Student: Which surface of the target does this binder cover?

Tutor: A mostly helical face, along with neighbouring loops and strands. The target is an ArsR family transcriptional regulator from Deinococcaceae. All structures and binding effects here are computed, and none is measured.

Student: Here is the target: MTDVSALPDLPEAPPADALRALADPTRLRILEFMLESRLRRLRDGNCFGGSISQHLGLSQPTVSHHMKTLVEVGLVRAEKHGTTVFYDLESEGFERVRRYLDTYVLALRVHDPEEQE

And the starting minibinder, our first baseline: MNAEEFREEAGGFFEYDADEFLDDLLSEGEGSKKERKKVAKALRNDVKNASSEEDKEFILEFLEFVANADVDTKGFKLYKDAVEEVLAELNQ

Modelled complex:
């Protein structure tokens, strides 16, 4: 309850770019589709046919626009093989957000004796 | 403008996956009324569901870019018809 040895250091900077990217319902739909596709590959060796645009009913320029944002903040990685581009989930941006949020969670687990009862 | 010029100017709207989309858009390939409706539906959803002004401006700029271009391919003409339908609904 009051283990101060578990207190985190203050973060140097909040990951505002990654947080802003995650706060978009369309980008969340894209990320969740990619996660489902990855989990399906890992469990069954299968993947969805077709494109993100087809599965989510988004126009291709809109998918491209959102992918740029997701790659810039490290939530997605783009790899070009010839003229084909492959998008994969990338952990870097997710870890930045997770570590930032953990600073709040860990600090709040320790009771503050100044709190009014 | 011709297809090559359109491709060069469209590069500002795509980062990674332009080649496949633009090849299809600029082809003499067939289109259908059913496919035009799917494109228009997707574009309407993009405008409706944009969560920021920057995202909405991107979509509207792309729509205007296509509407002001005139490429003589079946793929482009079909796509442009869908774009013009969406713009007419938005009252421009």
């Amino acid at each position: 309850m009051t283990d101060v040895s578990a207190l985190p250091d203050l973060p140097e900077a909040p990951p505002a770019d990654a947080l802003r990217a995650l706060a978009d319902p369309t980008r969340l739909r894209i990320l969740e589709f990619m996660l489902e596709s990855r989990l399906r590959r890992l469990r069954d060796g299968n993947c969805f046919g077709g494109s993100i645009s087809q599965h989510l009913g988004l126009s291709q320029p809109t998918v491209s626009h959102h992918m740029k944002t997701l790659v810039e903040v490290g939530l997605v990685r783009a790899e070009k093989h010839g003229t084909t581009v492959f998008y994969d989930l990338e952990s870097e941006g997710f870890e930045r957000v997770r570590r930032y949020l953990d600073t709040y969670v860990l600090a709040l687990r320790v009771h503050d004796p100044e709190e009014q009862e | 403008m011709n297809a090559e010029e359109f491709r060069e100017e469209a590069g500002g709207f795509f980062e990674y996956d332009a080649d496949e989309f633009l090849d299809d858009l600029l082809s003499e390939g067939e289109g259908s009324k059913k496919e035009r409706k799917k494109v228009a539906k997707a574009l309407r959803n993009d405008v409706k569901n944009a969560s920021s002004e920057e995202d909405k401006e991107f979509i509207l700029e792309f729509l205007e870019f296509v509407a002001n271009a005139d490429v003589d391919t079946k793929g482009f003409k079909l796509y442009k018809d869908a774009v013009e339908e969406v713009l007419a609904e938005l009252n421009q």

What does F13→H in the binder's first helix do?

Tutor: It gives a poorer predicted binder. F13 only grazes the target's S64, and histidine makes no lasting contact. The binder's Y16 also loses the target's V85, so the cost may be indirect.

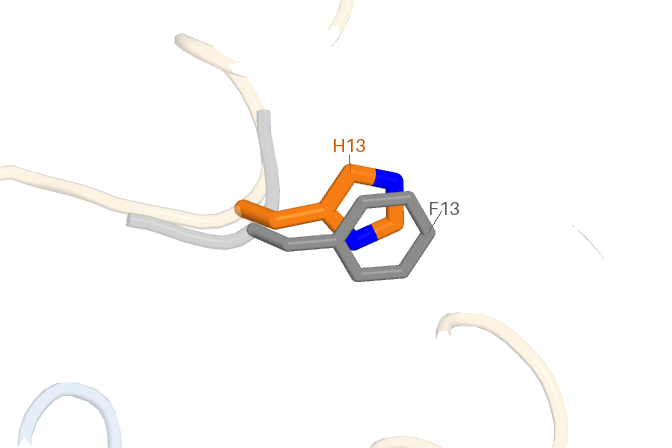
F13→H, with no target residue near enough to draw; close-ups show old side chains in gray, new ones in orange and target residues in blue. Each close-up shows one of several predicted models, with close polar atoms joined by dashes; the description keeps to bonds found in a majority of the models.

Student: What about F62→K, in helix 4?

Tutor: Computed binding goes down sharply. F62 rests against the target's P61, and with lysine the binder has no reliable placement. A proline ring offers a nonpolar surface, which probably suits an aromatic partner much better than a charged one.

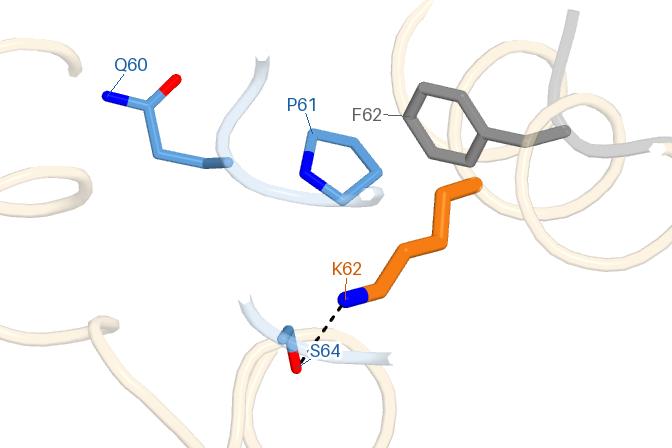
F62→K beside the target's Q60, P61 and S64.

Student: And D46→V, in helix 3?

Tutor: That is predicted to weaken binding greatly. D46 hydrogen-bonds to the target's S59, including its backbone, and to T62. Valine's side chain can accept no hydrogen bonds, which likely explains why the binding position becomes uncertain.

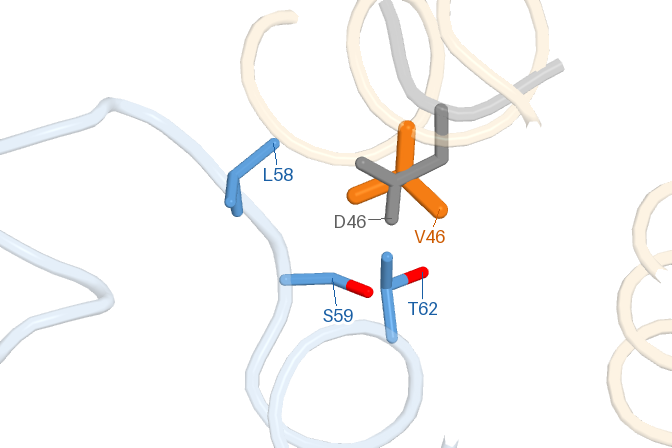
D46→V, laid onto the earlier design's pose, with the target's L58, S59 and T62.

Student: How does Y79→F in helix 5 fare?

Tutor: It comes out about level in the prediction, so the baseline stays. Y79 just brushes the target's P61, while phenylalanine has no steady contact. Other contacts shift in both directions, and the hydroxyl seems to matter little.

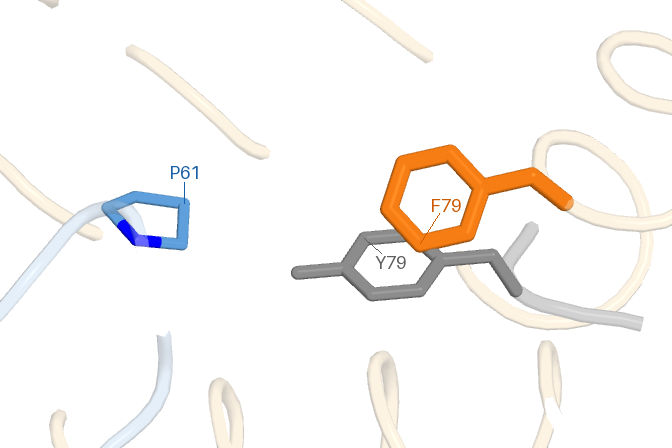
Y79→F near the target's P61.

Student: What if the step is D19→E/A42→H, in helices 2 and 3?

Tutor: The pair is predicted to impair binding. E19 keeps the salt bridge to the target's K80 and adds T83, while H42 adds the target's G57 to L58 and S59. However, the binder's F21 loses the target's P61. That loss may outweigh the gains, but neither mutation can be singled out.

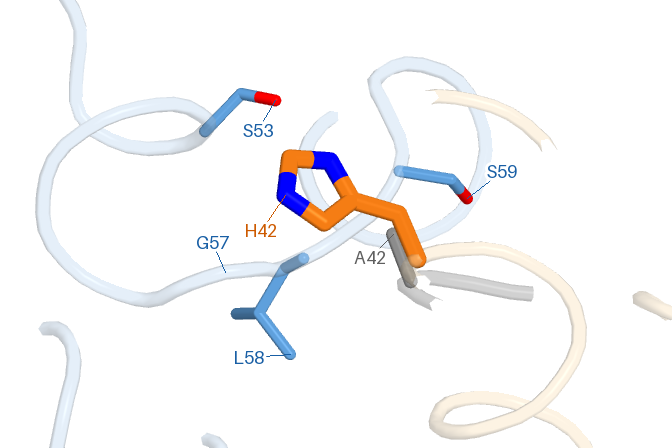
A42→H with the target's S53, G57, L58 and S59.

Student: And F14→H, in the loop after helix 1?

Tutor: It falls far behind in the prediction. F14 lies against the target's P61 and S64, and the histidine variant has no dependable docked position. The smaller, more polar ring is presumably a poor match for this patch.

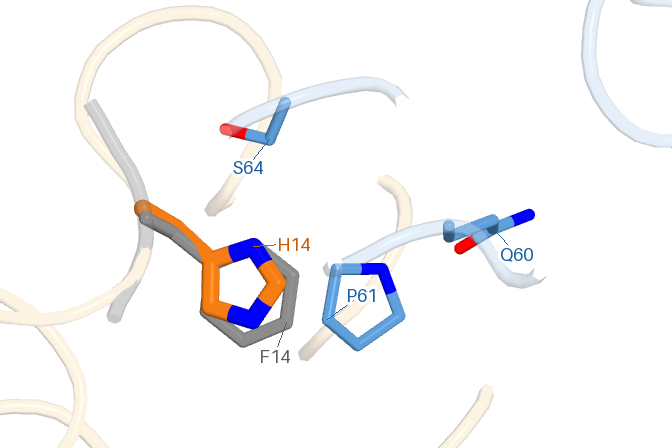
F14→H beside the target's Q60, P61 and S64.

Student: What happens with F21→L/D55→Y, in helices 2 and 4?

Tutor: This is a much poorer predicted binder. F21 covers the target's Q60 and P61. D55, though close to the target's like-charged D24, forms a salt bridge with R27 and a hydrogen bond with H65. With both replaced, the complex is too uncertain to read, and either loss could be responsible.

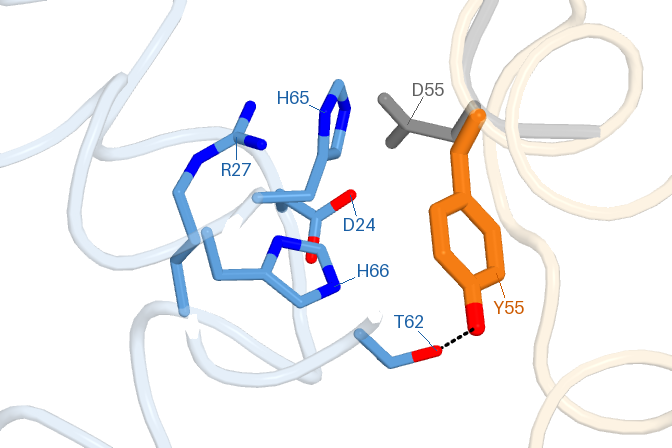
D55→Y among the target's D24, R27, T62, H65 and H66.

Student: And A42→S/L43→F, side by side in helix 3?

Tutor: Computed binding goes up, making this the new baseline. S42 touches the target's L58 and S59, as alanine does. F43 keeps leucine's contact with S59 and also reaches P61. Another ring against that proline is a plausible reason, though the two mutations aren't tested separately.

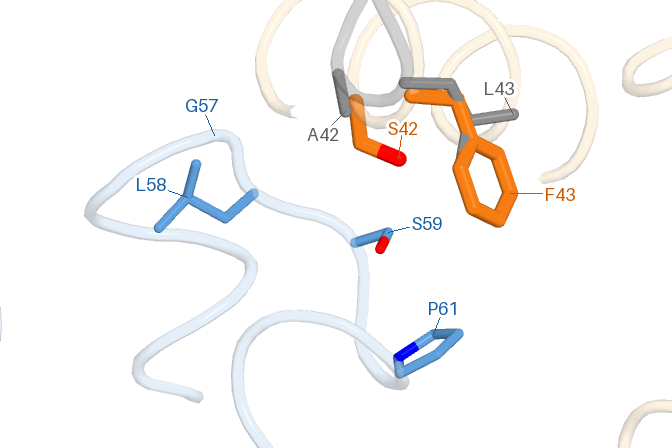
A42→S/L43→F with the target's G57, L58, S59 and P61.

Student: What does I59→Y do in helix 4?

Tutor: It is predicted to impair binding severely. The binder's I59 only skims the target's T62, yet tyrosine leaves no trustworthy arrangement of the complex. So faint a contact doesn't explain this; perhaps the ring lacks room.

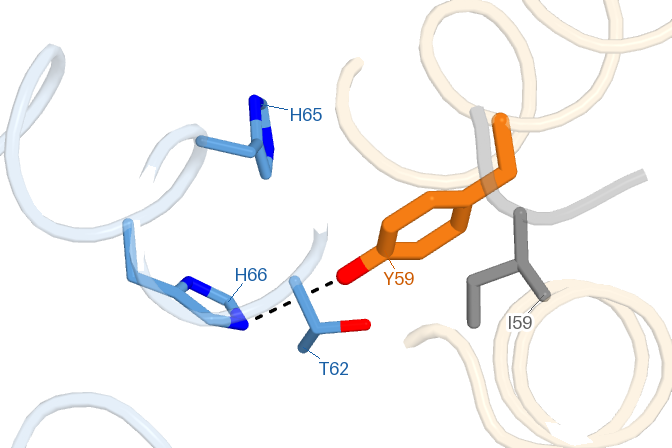
I59→Y near the target's T62, H65 and H66.

Student: How about F14→W/D17→E, in the first helix's trailing loop?

Tutor: That comes out behind in the prediction. W14 still meets the target's P61 and S64. D17 hydrogen-bonds to the target's S64 and Y87 and touches V85, whereas the longer E17 trades these for a salt bridge with K80. The binder's F43 also loses P61. The trade may be unfavorable, but tryptophan could share the blame.

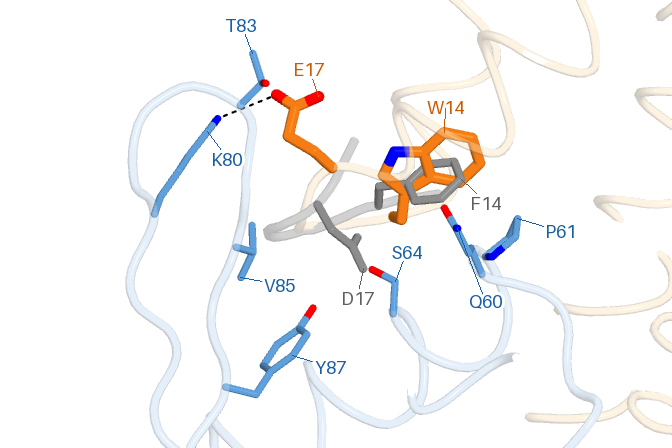
F14→W/D17→E with target residues including P61, S64, K80, V85 and Y87.

Student: And S51→R/I59→Q, in the loop before helix 4 and the helix itself?

Tutor: Computed binding goes down. R51 gives up serine's hydrogen bond to the target's D24 and leans on P25 instead. Q59 gains a hydrogen bond to the target's T62, but the binder's F43 again loses P61. A new hydrogen bond is no guarantee of a net gain.

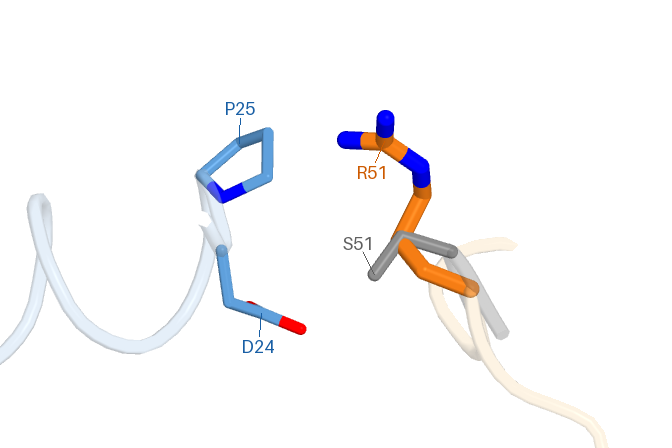
S51→R beside the target's D24 and P25.

Student: What about S51→Y on its own?

Tutor: It is a better predicted binder and becomes the baseline. Serine's hydrogen bond goes, and tyrosine lies against both D24 and P25 of the target. A broad ring over this loop and proline seems worth more than that bond.

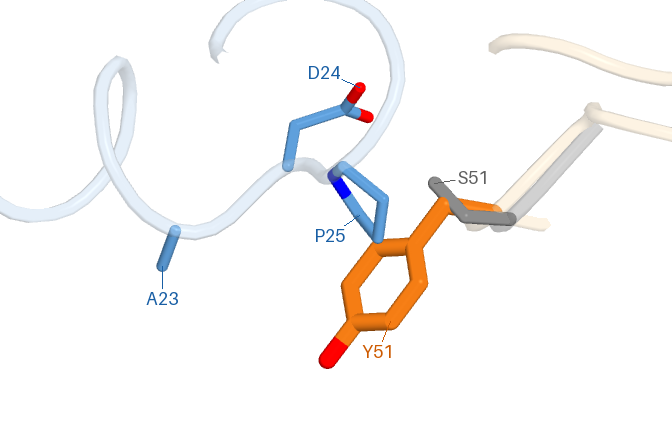
S51→Y beside the target's A23, D24 and P25.

Student: And A10→V/L25→W/N49→Y, across the first three helices?

Tutor: Together they are predicted to strengthen binding, and all are carried forward. Binder positions 10 and 25 have no steady target contact before or after. N49 grazes the target's T26, R29 and L58, while Y49 hydrogen-bonds to T26 through its own backbone. The binder's F14 also gains contact with the target's Q60, and F21 a backbone hydrogen bond to it. The binder may sit more snugly, but no one mutation earns the credit.

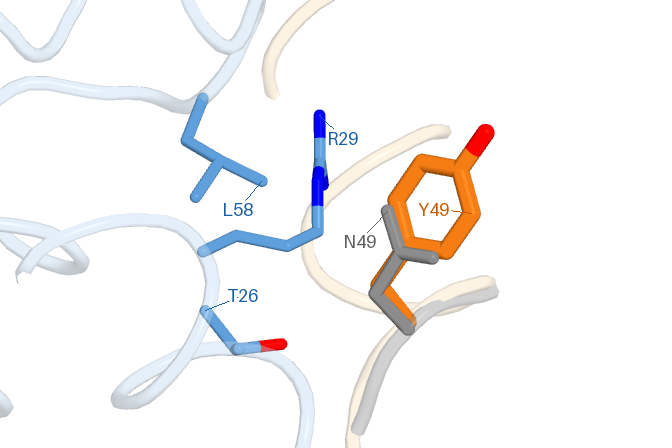
N49→Y with the target's T26, R29 and L58.

Student: What comes of F14→S/N45→S/I59→N?

Tutor: A large drop in computed binding, with no convincing placement of the binder. The step removes F14's ring from the target's Q60, P61 and S64, replaces N45, which hydrogen-bonds to the target's G57 backbone, and makes binder position 59 polar. Losing F14 is a likely contributor, given the histidine result.

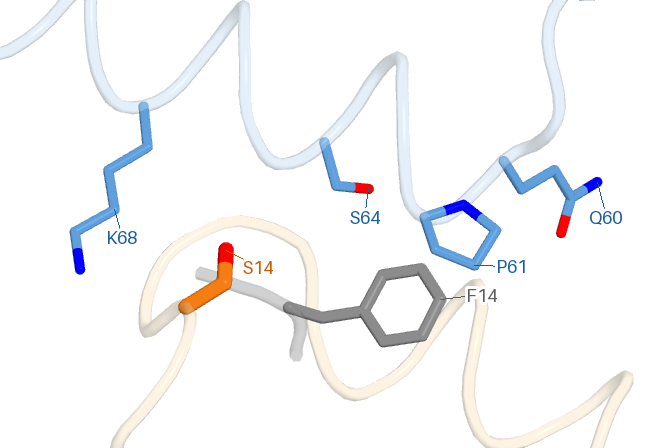
F14→S with the target's Q60, P61, S64 and K68.

Student: And F14→Y/F21→L/S42→E?

Tutor: It comes out far behind in the prediction. Y14 leaves the target's Q60 but touches H65 and hydrogen-bonds to the P61 backbone. L21 still touches Q60 and P61 but lacks the backbone hydrogen bond, and E42 keeps serine's partners. The binder's E15 loses the target's K68, and its F58 loses P61. A looser fit around the proline is possible, though these contacts hardly explain so large a drop.

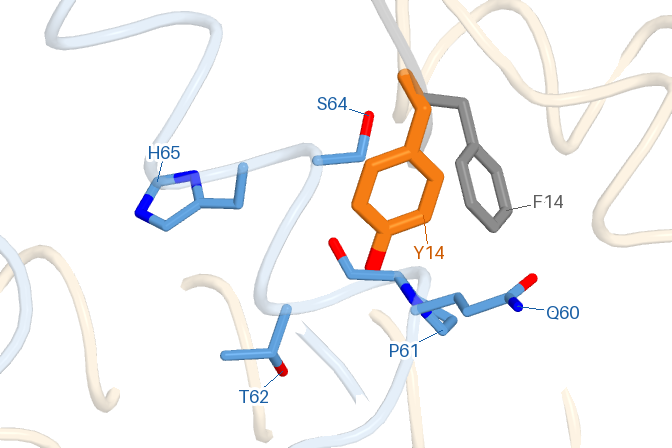
F14→Y with the target's Q60, P61, T62, S64 and H65.

Student: What about N2→D/G75→R, near the binder's beginning and in helix 5?

Tutor: The pair is predicted to improve binding and joins the baseline. Neither position has a steady target contact, before or after. Elsewhere, the binder's W25 reaches the target's P61, D17 settles against S64, and F14 swaps Q60 for H65, while Y16 loses V85 and Y87. The effect looks indirect, and its cause is unclear.

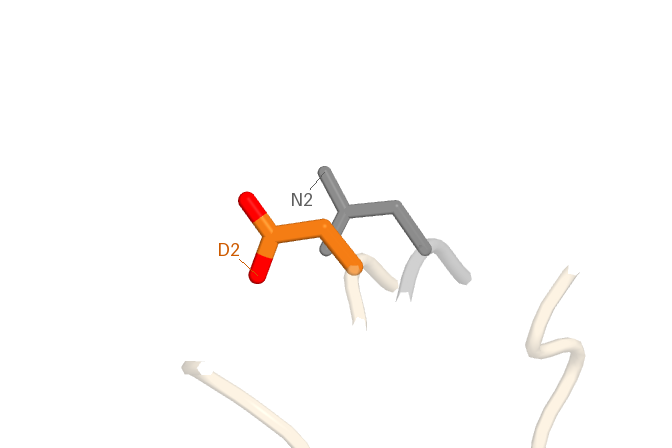
N2→D, with no target residue close enough to draw.

Student: And D19→P/F21→L/S52→R?

Tutor: Computed binding goes down steeply, and the binder's position becomes doubtful. D19's salt bridge to the target's K80 is no longer possible, and F21's ring is gone from Q60 and P61. Proline may also distort helix 2. S52 only brushes the target's D24, but its share can't be separated.

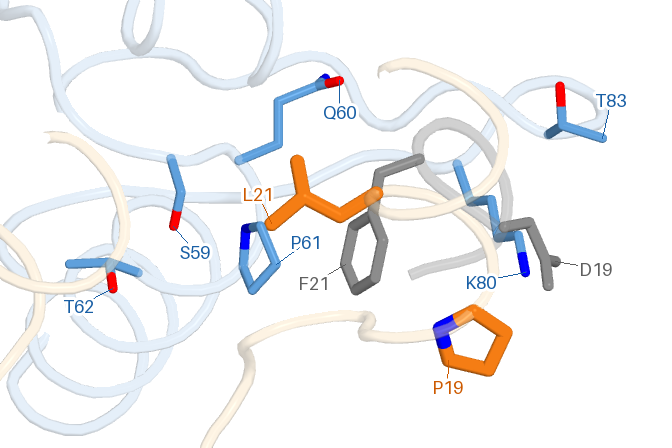
D19→P/F21→L, laid onto the earlier design's pose, with target residues including Q60, P61, K80 and T83.

Student: How does F43→Y/F58→L turn out?

Tutor: It is predicted to weaken binding a great deal. Y43 still touches the target's S59, and L58 the target's H65. Yet the binder's W25 loses P61, F14 loses H65 and D17 loses its close fit to S64, while F14 regains Q60 and Y16 regains Y87. These phenylalanines may help position their neighbours, so keeping the same partners needn't mean keeping the same fit.

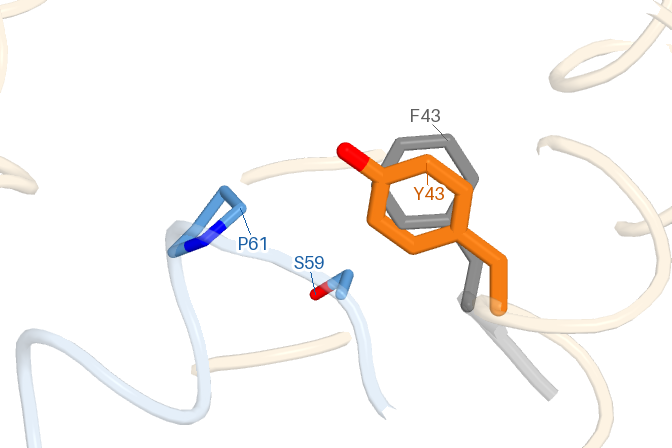
F43→Y near the target's S59 and P61.

Student: And E15→D/D19→E/F21→R?

Tutor: That gives a far poorer predicted binder. D15 and E19 preserve the salt bridges to the target's K68 and K80, though E19 loses T83. R21 hydrogen-bonds to the target's Q60 but leaves P61, and the binder's F14 loses S64 and H65. I suspect the missing ring at 21, although it never changes alone.

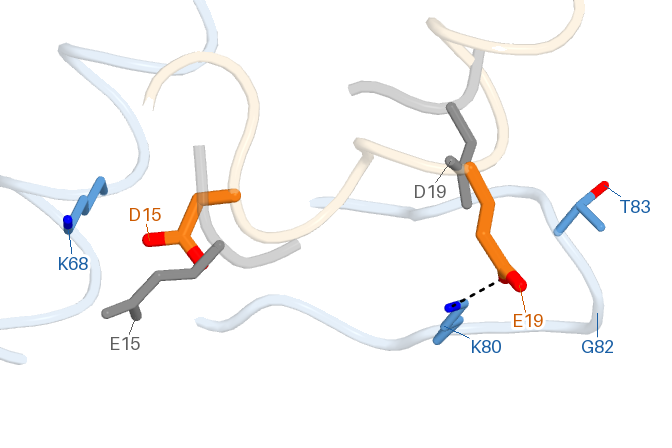
E15→D/D19→E with the target's K68, K80, G82 and T83.

Student: Which design is best overall?

Tutor: The baseline carrying N2→D/A10→V/L25→W/A42→S/L43→F/N49→Y/S51→Y/G75→R. It is a far better predicted binder than the start, with a confidently modelled interface.

Its sequence is: MDAEEFREEVGGFFEYDADEFLDDWLSEGEGSKKERKKVAKSFRNDVKYAYSEEDKEFILEFLEFVANADVDTKRFKLYKDAVEEVLAELNQ

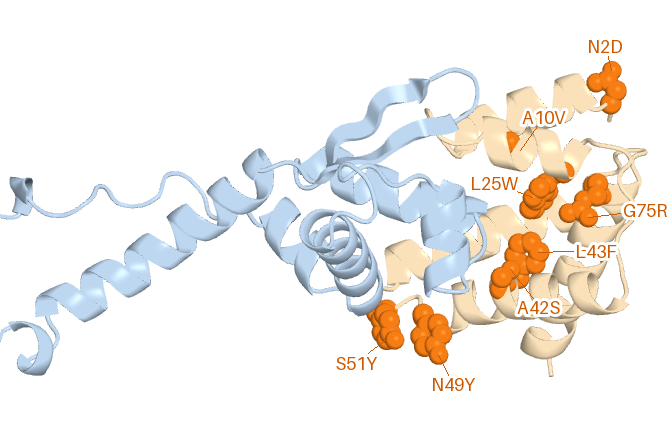
The final complex, with the target pale blue, the binder pale orange and side chains that differ from the start as orange spheres.

Student: So what does this target want from a binder?

Tutor: The predictions favor aromatic side chains around the target's P61, supplied by the binder's F14, F21, W25 and F62, with F43 and F58 nearby against S59 and H65. They also favor tyrosine at binder position 51, over the target's D24 and P25.

Polar contacts surround that centre. The binder's D46 hydrogen-bonds to S59 and T62, and D17 to S64 and Y87. Its E15, D19 and D55 pair with the target's K68, K80 and R27, although their individual worth isn't isolated.

The clearest things to avoid are histidine at binder position 14, lysine at 62, valine at 46 and tyrosine at 59. Every step replacing F21 also fares badly, always in combination. Overall, the predictions favor preserving the ring cluster and D46 while extending contact at the edge.